A nanobody against the S100-A1-like protein of Selachii

Target sequence: MSFELSQVNCALQTLLKVFKDAASSDNDKTTLNRKELYDLIQNQLPSIVQDDFDERFEGFYSCLEGGSNSKVNFKEFMCLLATIVVCREEQS

Starting nanobody, numbered sequentially along the chain: DVQLQESGGGLVQAGGSLRLSCAASGSIASLAIVGWWRQAPGKEREFVARIFRADGIRLADSVKGRFTISIDSAENTLALQMNRLKPEDTAVYYCFAFRQYLYWGQGTQVTVSS

Here is the predicted structure of the unmutated complex.
């Protein structure tokens, strides 16, 4: 198996595992509630936790129909990660 | 910063149609969430529709079957097609986008006369 294929597959499995571990704190292991998502970001993405993080996090939930009761599935989580990466690249 | 500018509002008779557009200063396709909220006089803001790019479209129950939300990648705009309009749809319509912050447009007035 080529190094490149192994690297991407490993990263995808790691992201899936991280998501599942964070989601397992309630009865719905396929989605992250607000607290689970907040804790995941604090533990795994500390570089985006800055002075205005709470404002940004509140902003995310403010635009959703369900507000703070909204849940995030794996596809939505991956979309948010992609947005973070693109934003950093545009600012460098 | 994402700057958003709505257009397409106006006066329309009940049963008519309007198409709202929202232009973004950056690539709209790179935004995680885009959508519309509205505010009628003396009322709190009300969710209308949004696209969460990974998981698709949601519309408020009050507009399902009448409104359609879409992204036009060639024009770099978010659109809201509003059909079979009712006087109850009268409001200022705000485009929003989420990237790392929540951004709002200035709003466009939609007035539906009976």

All structures and outcomes here are computed predictions, with no experimental measurement behind them.

Variant 1. We substitute G to E at position 56, a CDR2 glycine with no steady target contact. The variant is expected to bind better than the starting design and becomes the incumbent. The glutamate packs against target K75 and E76 and forms a salt bridge with K75. The added reach probably helps, despite the like charge on E76.

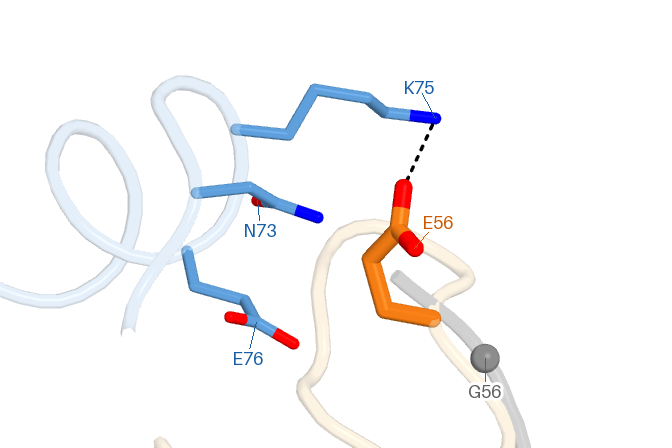
G to E at position 56 near target N73, K75 and E76, with the old side chain gray, the new one orange and the target blue. In every panel, a dashed line is a polar contact in that particular model; some don't hold up in repeat predictions, and the text doesn't count them.

Variant 2. Next is R to N at position 58, where the CDR2 arginine forms a salt bridge with target E76. Relative to the incumbent, predicted binding deteriorates. The asparagine only grazes E76, and although the binder gains some packing nearby, its framework W37 loses target C63 and its F52 loses L80. That rearrangement may matter more than the missing charge.

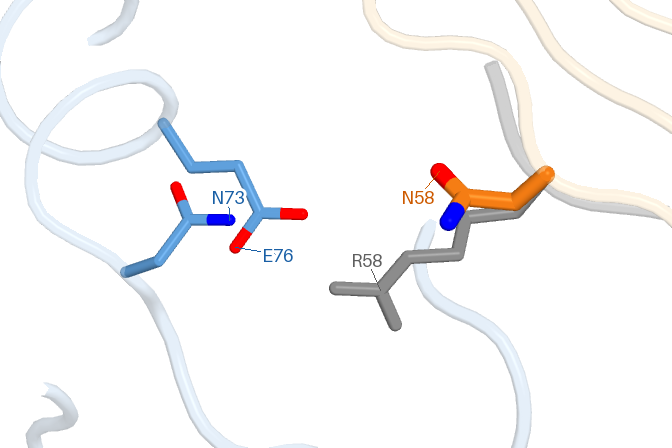
R to N at position 58, with target N73 and E76.

Variant 3. This combines F to I at position 52 with L to A at position 102. In CDR2, F52 packs against target F60, E76, C79 and L80; in CDR3, L102 lies against G59 and C63. The predicted effect on binding is strongly unfavorable, and no reliable pose emerges. Both substitutions remove nonpolar surface, a plausible cause, but their shares cannot be separated.

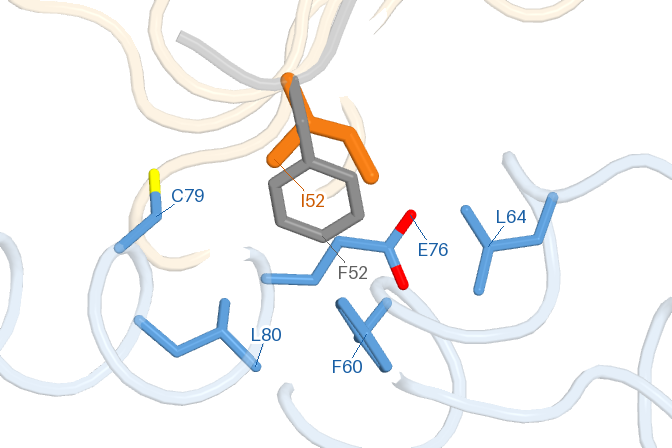
F to I at position 52, laid onto the earlier pose, with target F60, L64, E76, C79 and L80.

Variant 4. In CDR1 we substitute A to L at position 32, where the alanine touches target T83. This variant is expected to surpass the incumbent in binding, and replaces it. The leucine reaches target F60, C79 and L80, taking over the last two from binder F52, while binder E56 loses its packing on K75. The longer side chain seems to fill a hydrophobic patch that alanine cannot reach.

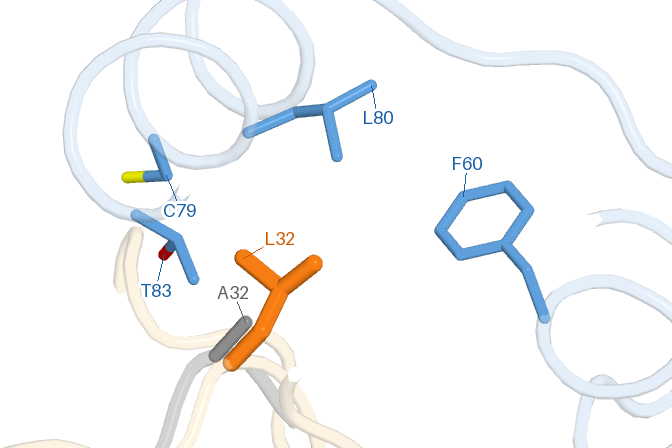
A to L at position 32, with target F60, C79, L80 and T83.

Variant 5. We try R to V at position 58, whose arginine now pairs with target E65. Predicted binding is essentially unchanged, so the incumbent stays. Valine packs against E65 without a salt bridge. The charge thus appears dispensable, and valine may do better than asparagine because it keeps a packing contact.

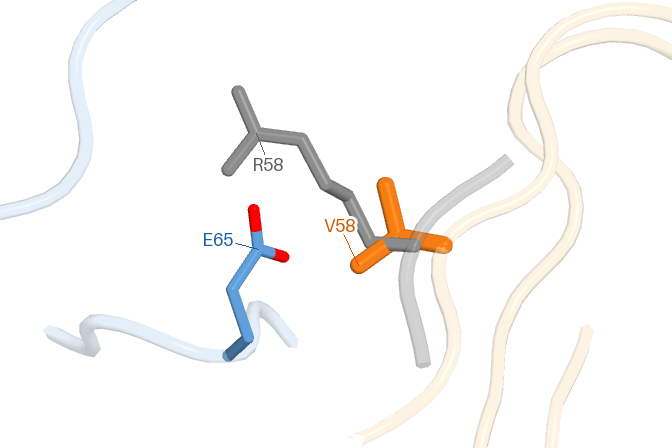
R to V at position 58, with target E65.

Variant 6. Two CDR1 neighbors change: L to I at position 32 and I to L at position 33. Both touch target F60, with L32 also on C79 and L80, and I33 on C63. The computed effect on binding is severely unfavorable. The new I32 touches only T83, and L33 keeps only C63. Moving the side-chain branch points apparently pulls the pair off the hydrophobic patch, though neither substitution is tested alone.

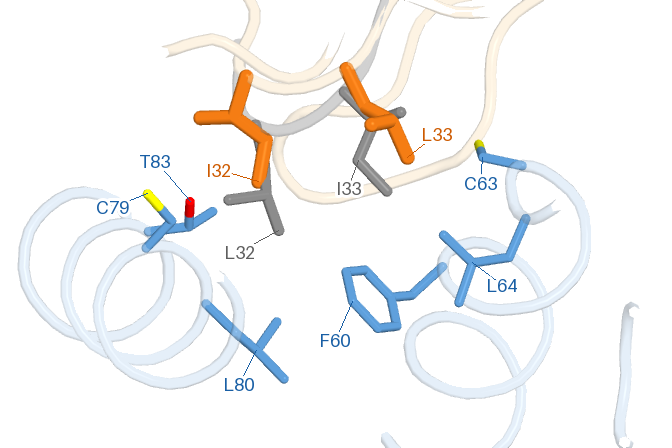
L to I at position 32 and I to L at position 33, with target F60, C63, L64, C79, L80 and T83.

Variant 7. We pair R to N at position 50 with R to V at position 58. These CDR2 arginines form salt bridges with target E76 and E65, respectively. The variant is expected to outdo the incumbent in binding, and both substitutions are carried forward. N50 hydrogen-bonds to the backbone of target C63, and V58 packs against E65. Binder W37 shifts its backbone hydrogen bond from C63 to S62, while binder F47 and F52 gain target L64. Since V58 alone was neutral, the short, polar N50 probably drives the gain, perhaps with help from the valine.

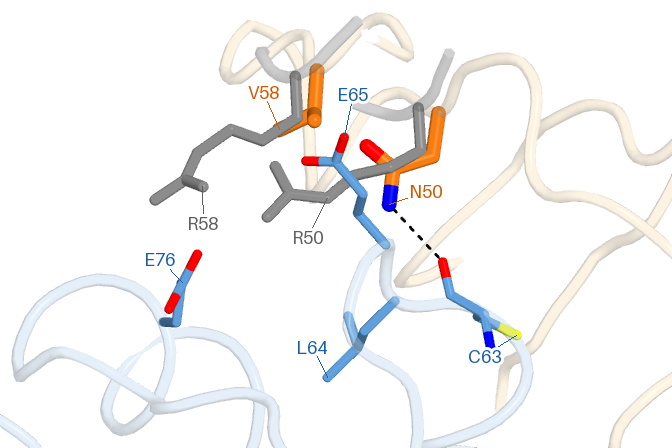
R to N at position 50 and R to V at position 58, with target C63, L64, E65 and E76.

Variant 8. Here I to L at position 33 accompanies Y to F at position 101. I33 touches target F60 and C63, while Y101, in CDR3, packs against target D52 and R56 and hydrogen-bonds to D52. Against the incumbent, modelled binding weakens. L33 keeps its neighbors and adds L64; F101 keeps the packing but has no hydroxyl for the bond. The contacts do not settle which substitution is responsible.

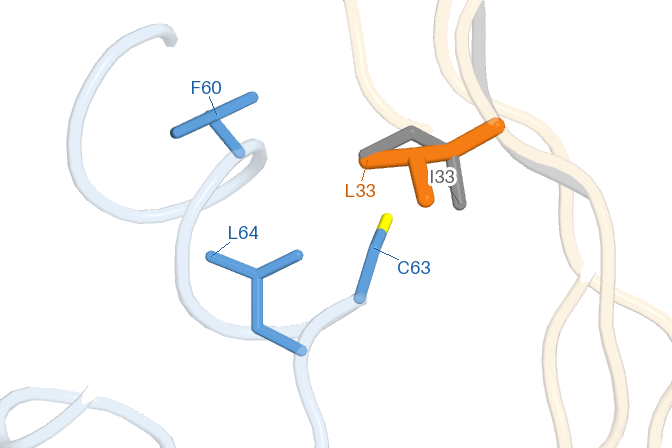
I to L at position 33, with target F60, C63 and L64.

Variant 9. We substitute F to Y at position 52, where the ring now packs against target F60, L64, E76 and C79. The predicted effect on binding is neutral, and phenylalanine stays. Tyrosine keeps all these contacts and adds a hydrogen bond to the E76 backbone. That bond may merely repay the cost of taking the hydroxyl out of water.

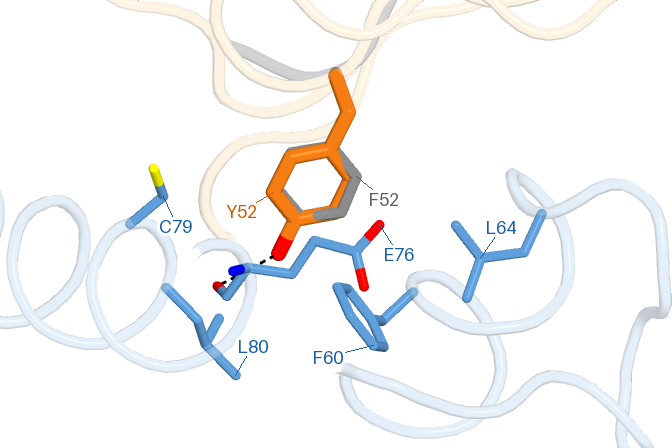
F to Y at position 52, with target F60, L64, E76, C79 and L80.

Variant 10. Next comes E to S at position 56, where the glutamate lies against target K75 and the like-charged E76. The variant is expected to bind about as well as the incumbent, which is retained. Serine only brushes E76. Lost packing may be offset by relief from repulsion, so the earlier gain over glycine need not mean that an acid is required.

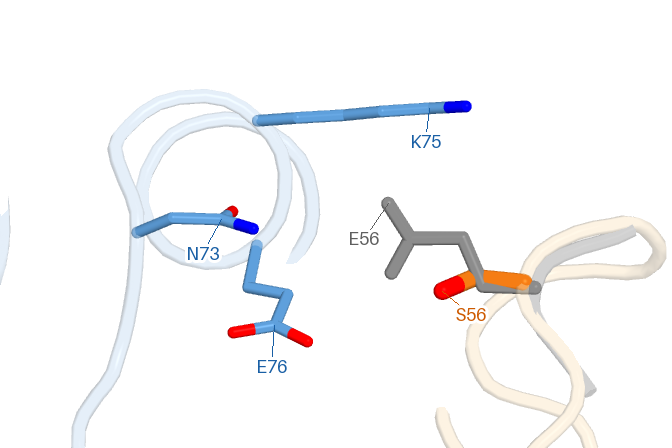
E to S at position 56, with target N73, K75 and E76.

Variant 11. This joins N to I at position 50 with L to F at position 102. N50 hydrogen-bonds to the backbone of target C63, and L102 rests on G59. Predicted binding falls sharply, and the complex cannot be modelled with confidence. Isoleucine cannot make that side-chain hydrogen bond, and phenylalanine may crowd the target helix; either or both could be the cause.

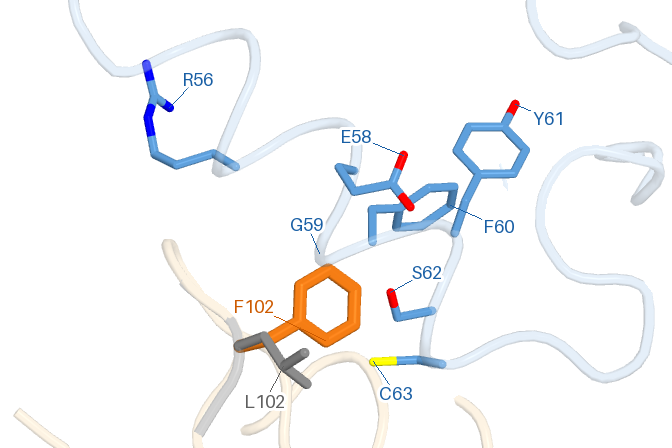
L to F at position 102, laid onto the earlier pose, with target R56, E58, G59, F60, Y61, S62 and C63.

Variant 12. In CDR2 we substitute R to G at position 53, an arginine in only marginal contact with target C79 and T83. The computed effect on binding is favorable, and this becomes the incumbent. Glycine just grazes C79, so the contacts do not explain the gain. Less bulk or a freer backbone might let the loop settle.

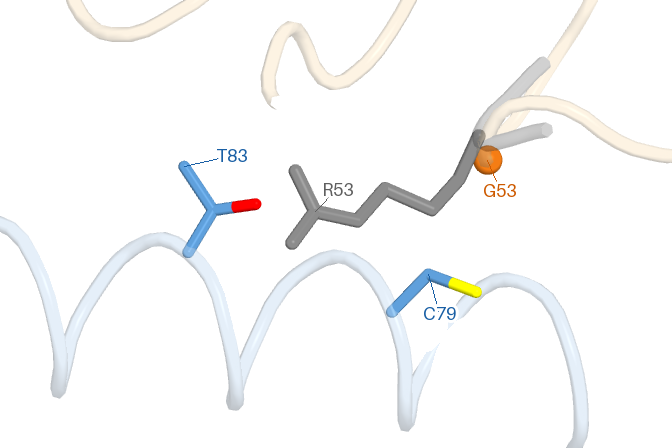
R to G at position 53, with target C79 and T83.

Variant 13. We combine D to N at position 55 with L to R at position 102. D55, in CDR2, forms a salt bridge with target K75, and L102 sits on G59. The variant is expected to fall short of the incumbent in binding. N55 scarcely reaches K75, which pairs with binder E56 instead, while R102 hydrogen-bonds to target S62 and packs against S62 and C63. Binder F47, E56 and F98 each lose some packing, which may outweigh the new bond, but neither substitution can be singled out.

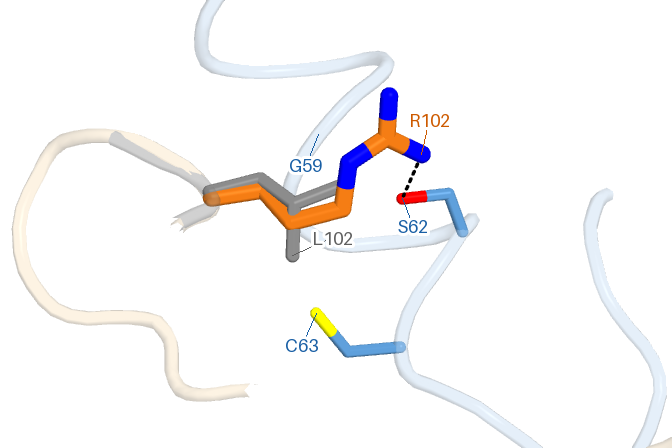
L to R at position 102, with target G59, S62 and C63.

Variant 14. In CDR3 we try F to R at position 96, whose ring packs against target C63. Relative to the incumbent, predicted binding declines. Arginine hydrogen-bonds to both the side chain and backbone of target S62, but binder F47, V58 and F98 lose packing on L64, E65 and C63, respectively. Polar bonds seem a poor exchange for nonpolar cover here.

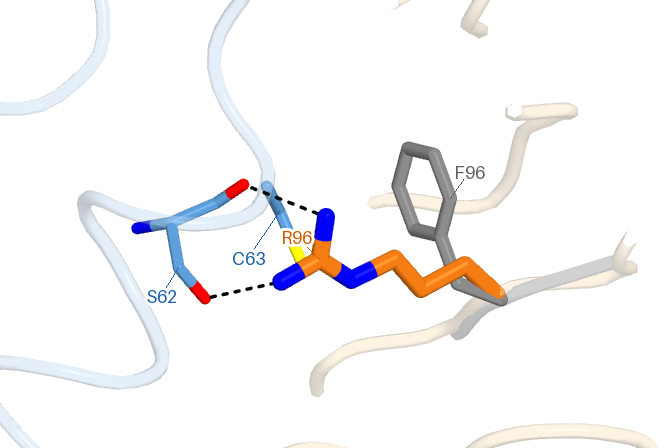
F to R at position 96, with target S62 and C63.

Variant 15. We substitute L to A at position 32, removing the leucine that contacts target F60, C79 and L80. The modelled effect on binding is unfavorable. Alanine touches only T83, and binder F52 picks up L80 without making good the loss. This mirrors variant 4 and supports the idea that leucine fills the patch.

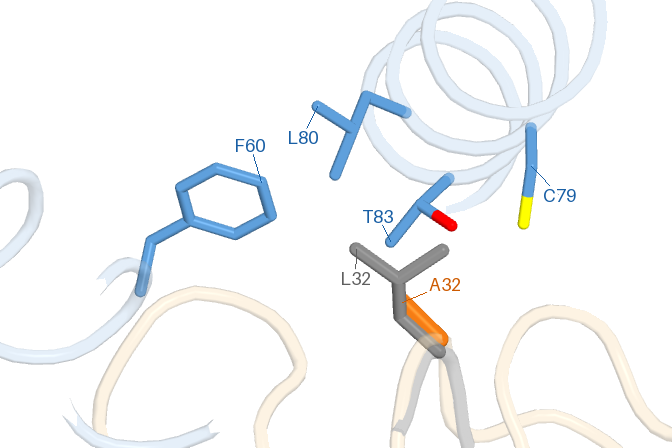
L to A at position 32, with target F60, C79, L80 and T83.

Variant 16. Next is Y to K at position 101, where tyrosine hydrogen-bonds to target D52 and packs against D52 and R56. The variant is expected to roughly equal the incumbent in binding and is not adopted. Lysine keeps only the R56 packing. The hydrogen bond thus looks dispensable, which casts some suspicion on L33 in variant 8.

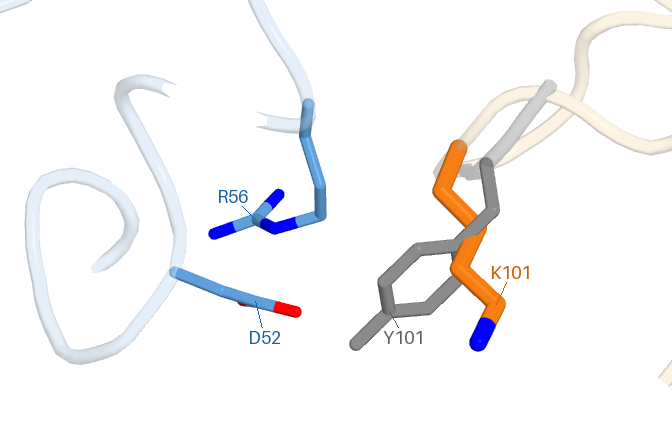
Y to K at position 101, with target D52 and R56.

Variant 17. In CDR3 we substitute Q to M at position 100, where glutamine packs against target C87. Predicted binding holds about level, and the incumbent stays. Methionine makes the same contact, suggesting that a side chain of this length serves whether polar or not.

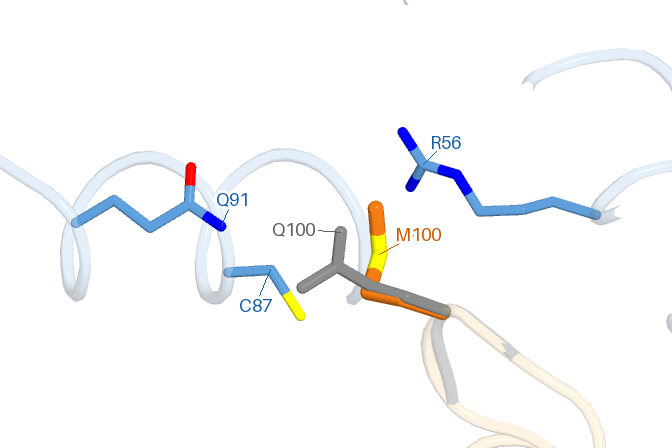
Q to M at position 100, with target R56, C87 and Q91.

Variant 18. We pair S to R at position 30 with Q to M at position 100. S30, in CDR1, has no steady target contact, and Q100 touches C87. The predicted effect on binding is neutral, so neither is kept. M100 again packs against C87, while R30 only skims target V86 and E90, probably too loosely to contribute.

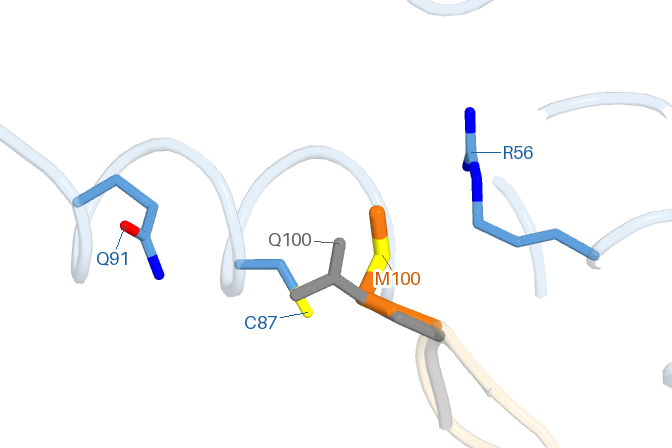
Q to M at position 100, with target R56, C87 and Q91.

The best design is variant 12, which carries L32, N50, G53, E56 and V58. It has a confidently modelled interface and is predicted to bind far better than the starting nanobody.

Final sequence: DVQLQESGGGLVQAGGSLRLSCAASGSIASLLIVGWWRQAPGKEREFVANIFGADEIVLADSVKGRFTISIDSAENTLALQMNRLKPEDTAVYYCFAFRQYLYWGQGTQVTVSS

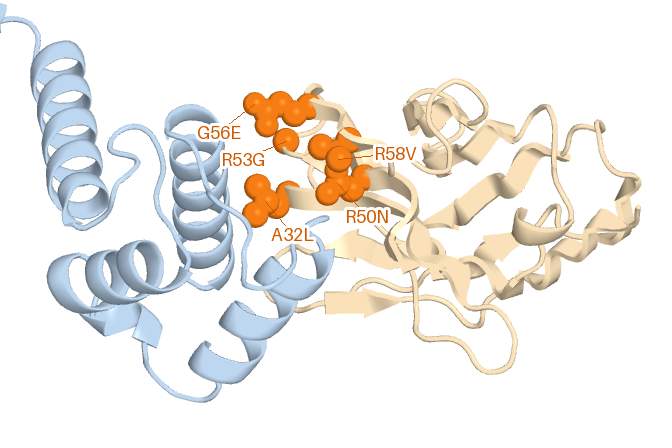
The final complex, target pale blue and binder pale orange, with side chains that differ from the start as orange spheres.

The predictions favor close nonpolar packing on target F60, C63, L64, C79 and L80. Binder L32, I33, F52, F96 and F98 supply it, with L102 on target G59 and framework W37 and F47 alongside. Leucine is preferred over alanine at 32, phenylalanine over arginine at 96, and either phenylalanine or tyrosine serves at 52.

Around this core, the models favor a short polar side chain at binder position 50 to bond with the target C63 backbone, and glycine over arginine at 53. The final design also pairs binder D55 with target K75 and binder R99 with E90, though neither bridge is tested alone. There is latitude for glutamate or serine at binder position 56, valine or arginine at 58, glutamine or methionine at 100, and tyrosine or lysine at 101.

The predictions argue against asparagine at 58, exchanging leucine and isoleucine at 32 and 33, and giving up core packing for hydrogen bonds to target S62. Every variant that replaces binder L102 or I33 is predicted to bind less well, always alongside a second substitution, so both are best kept until tested individually.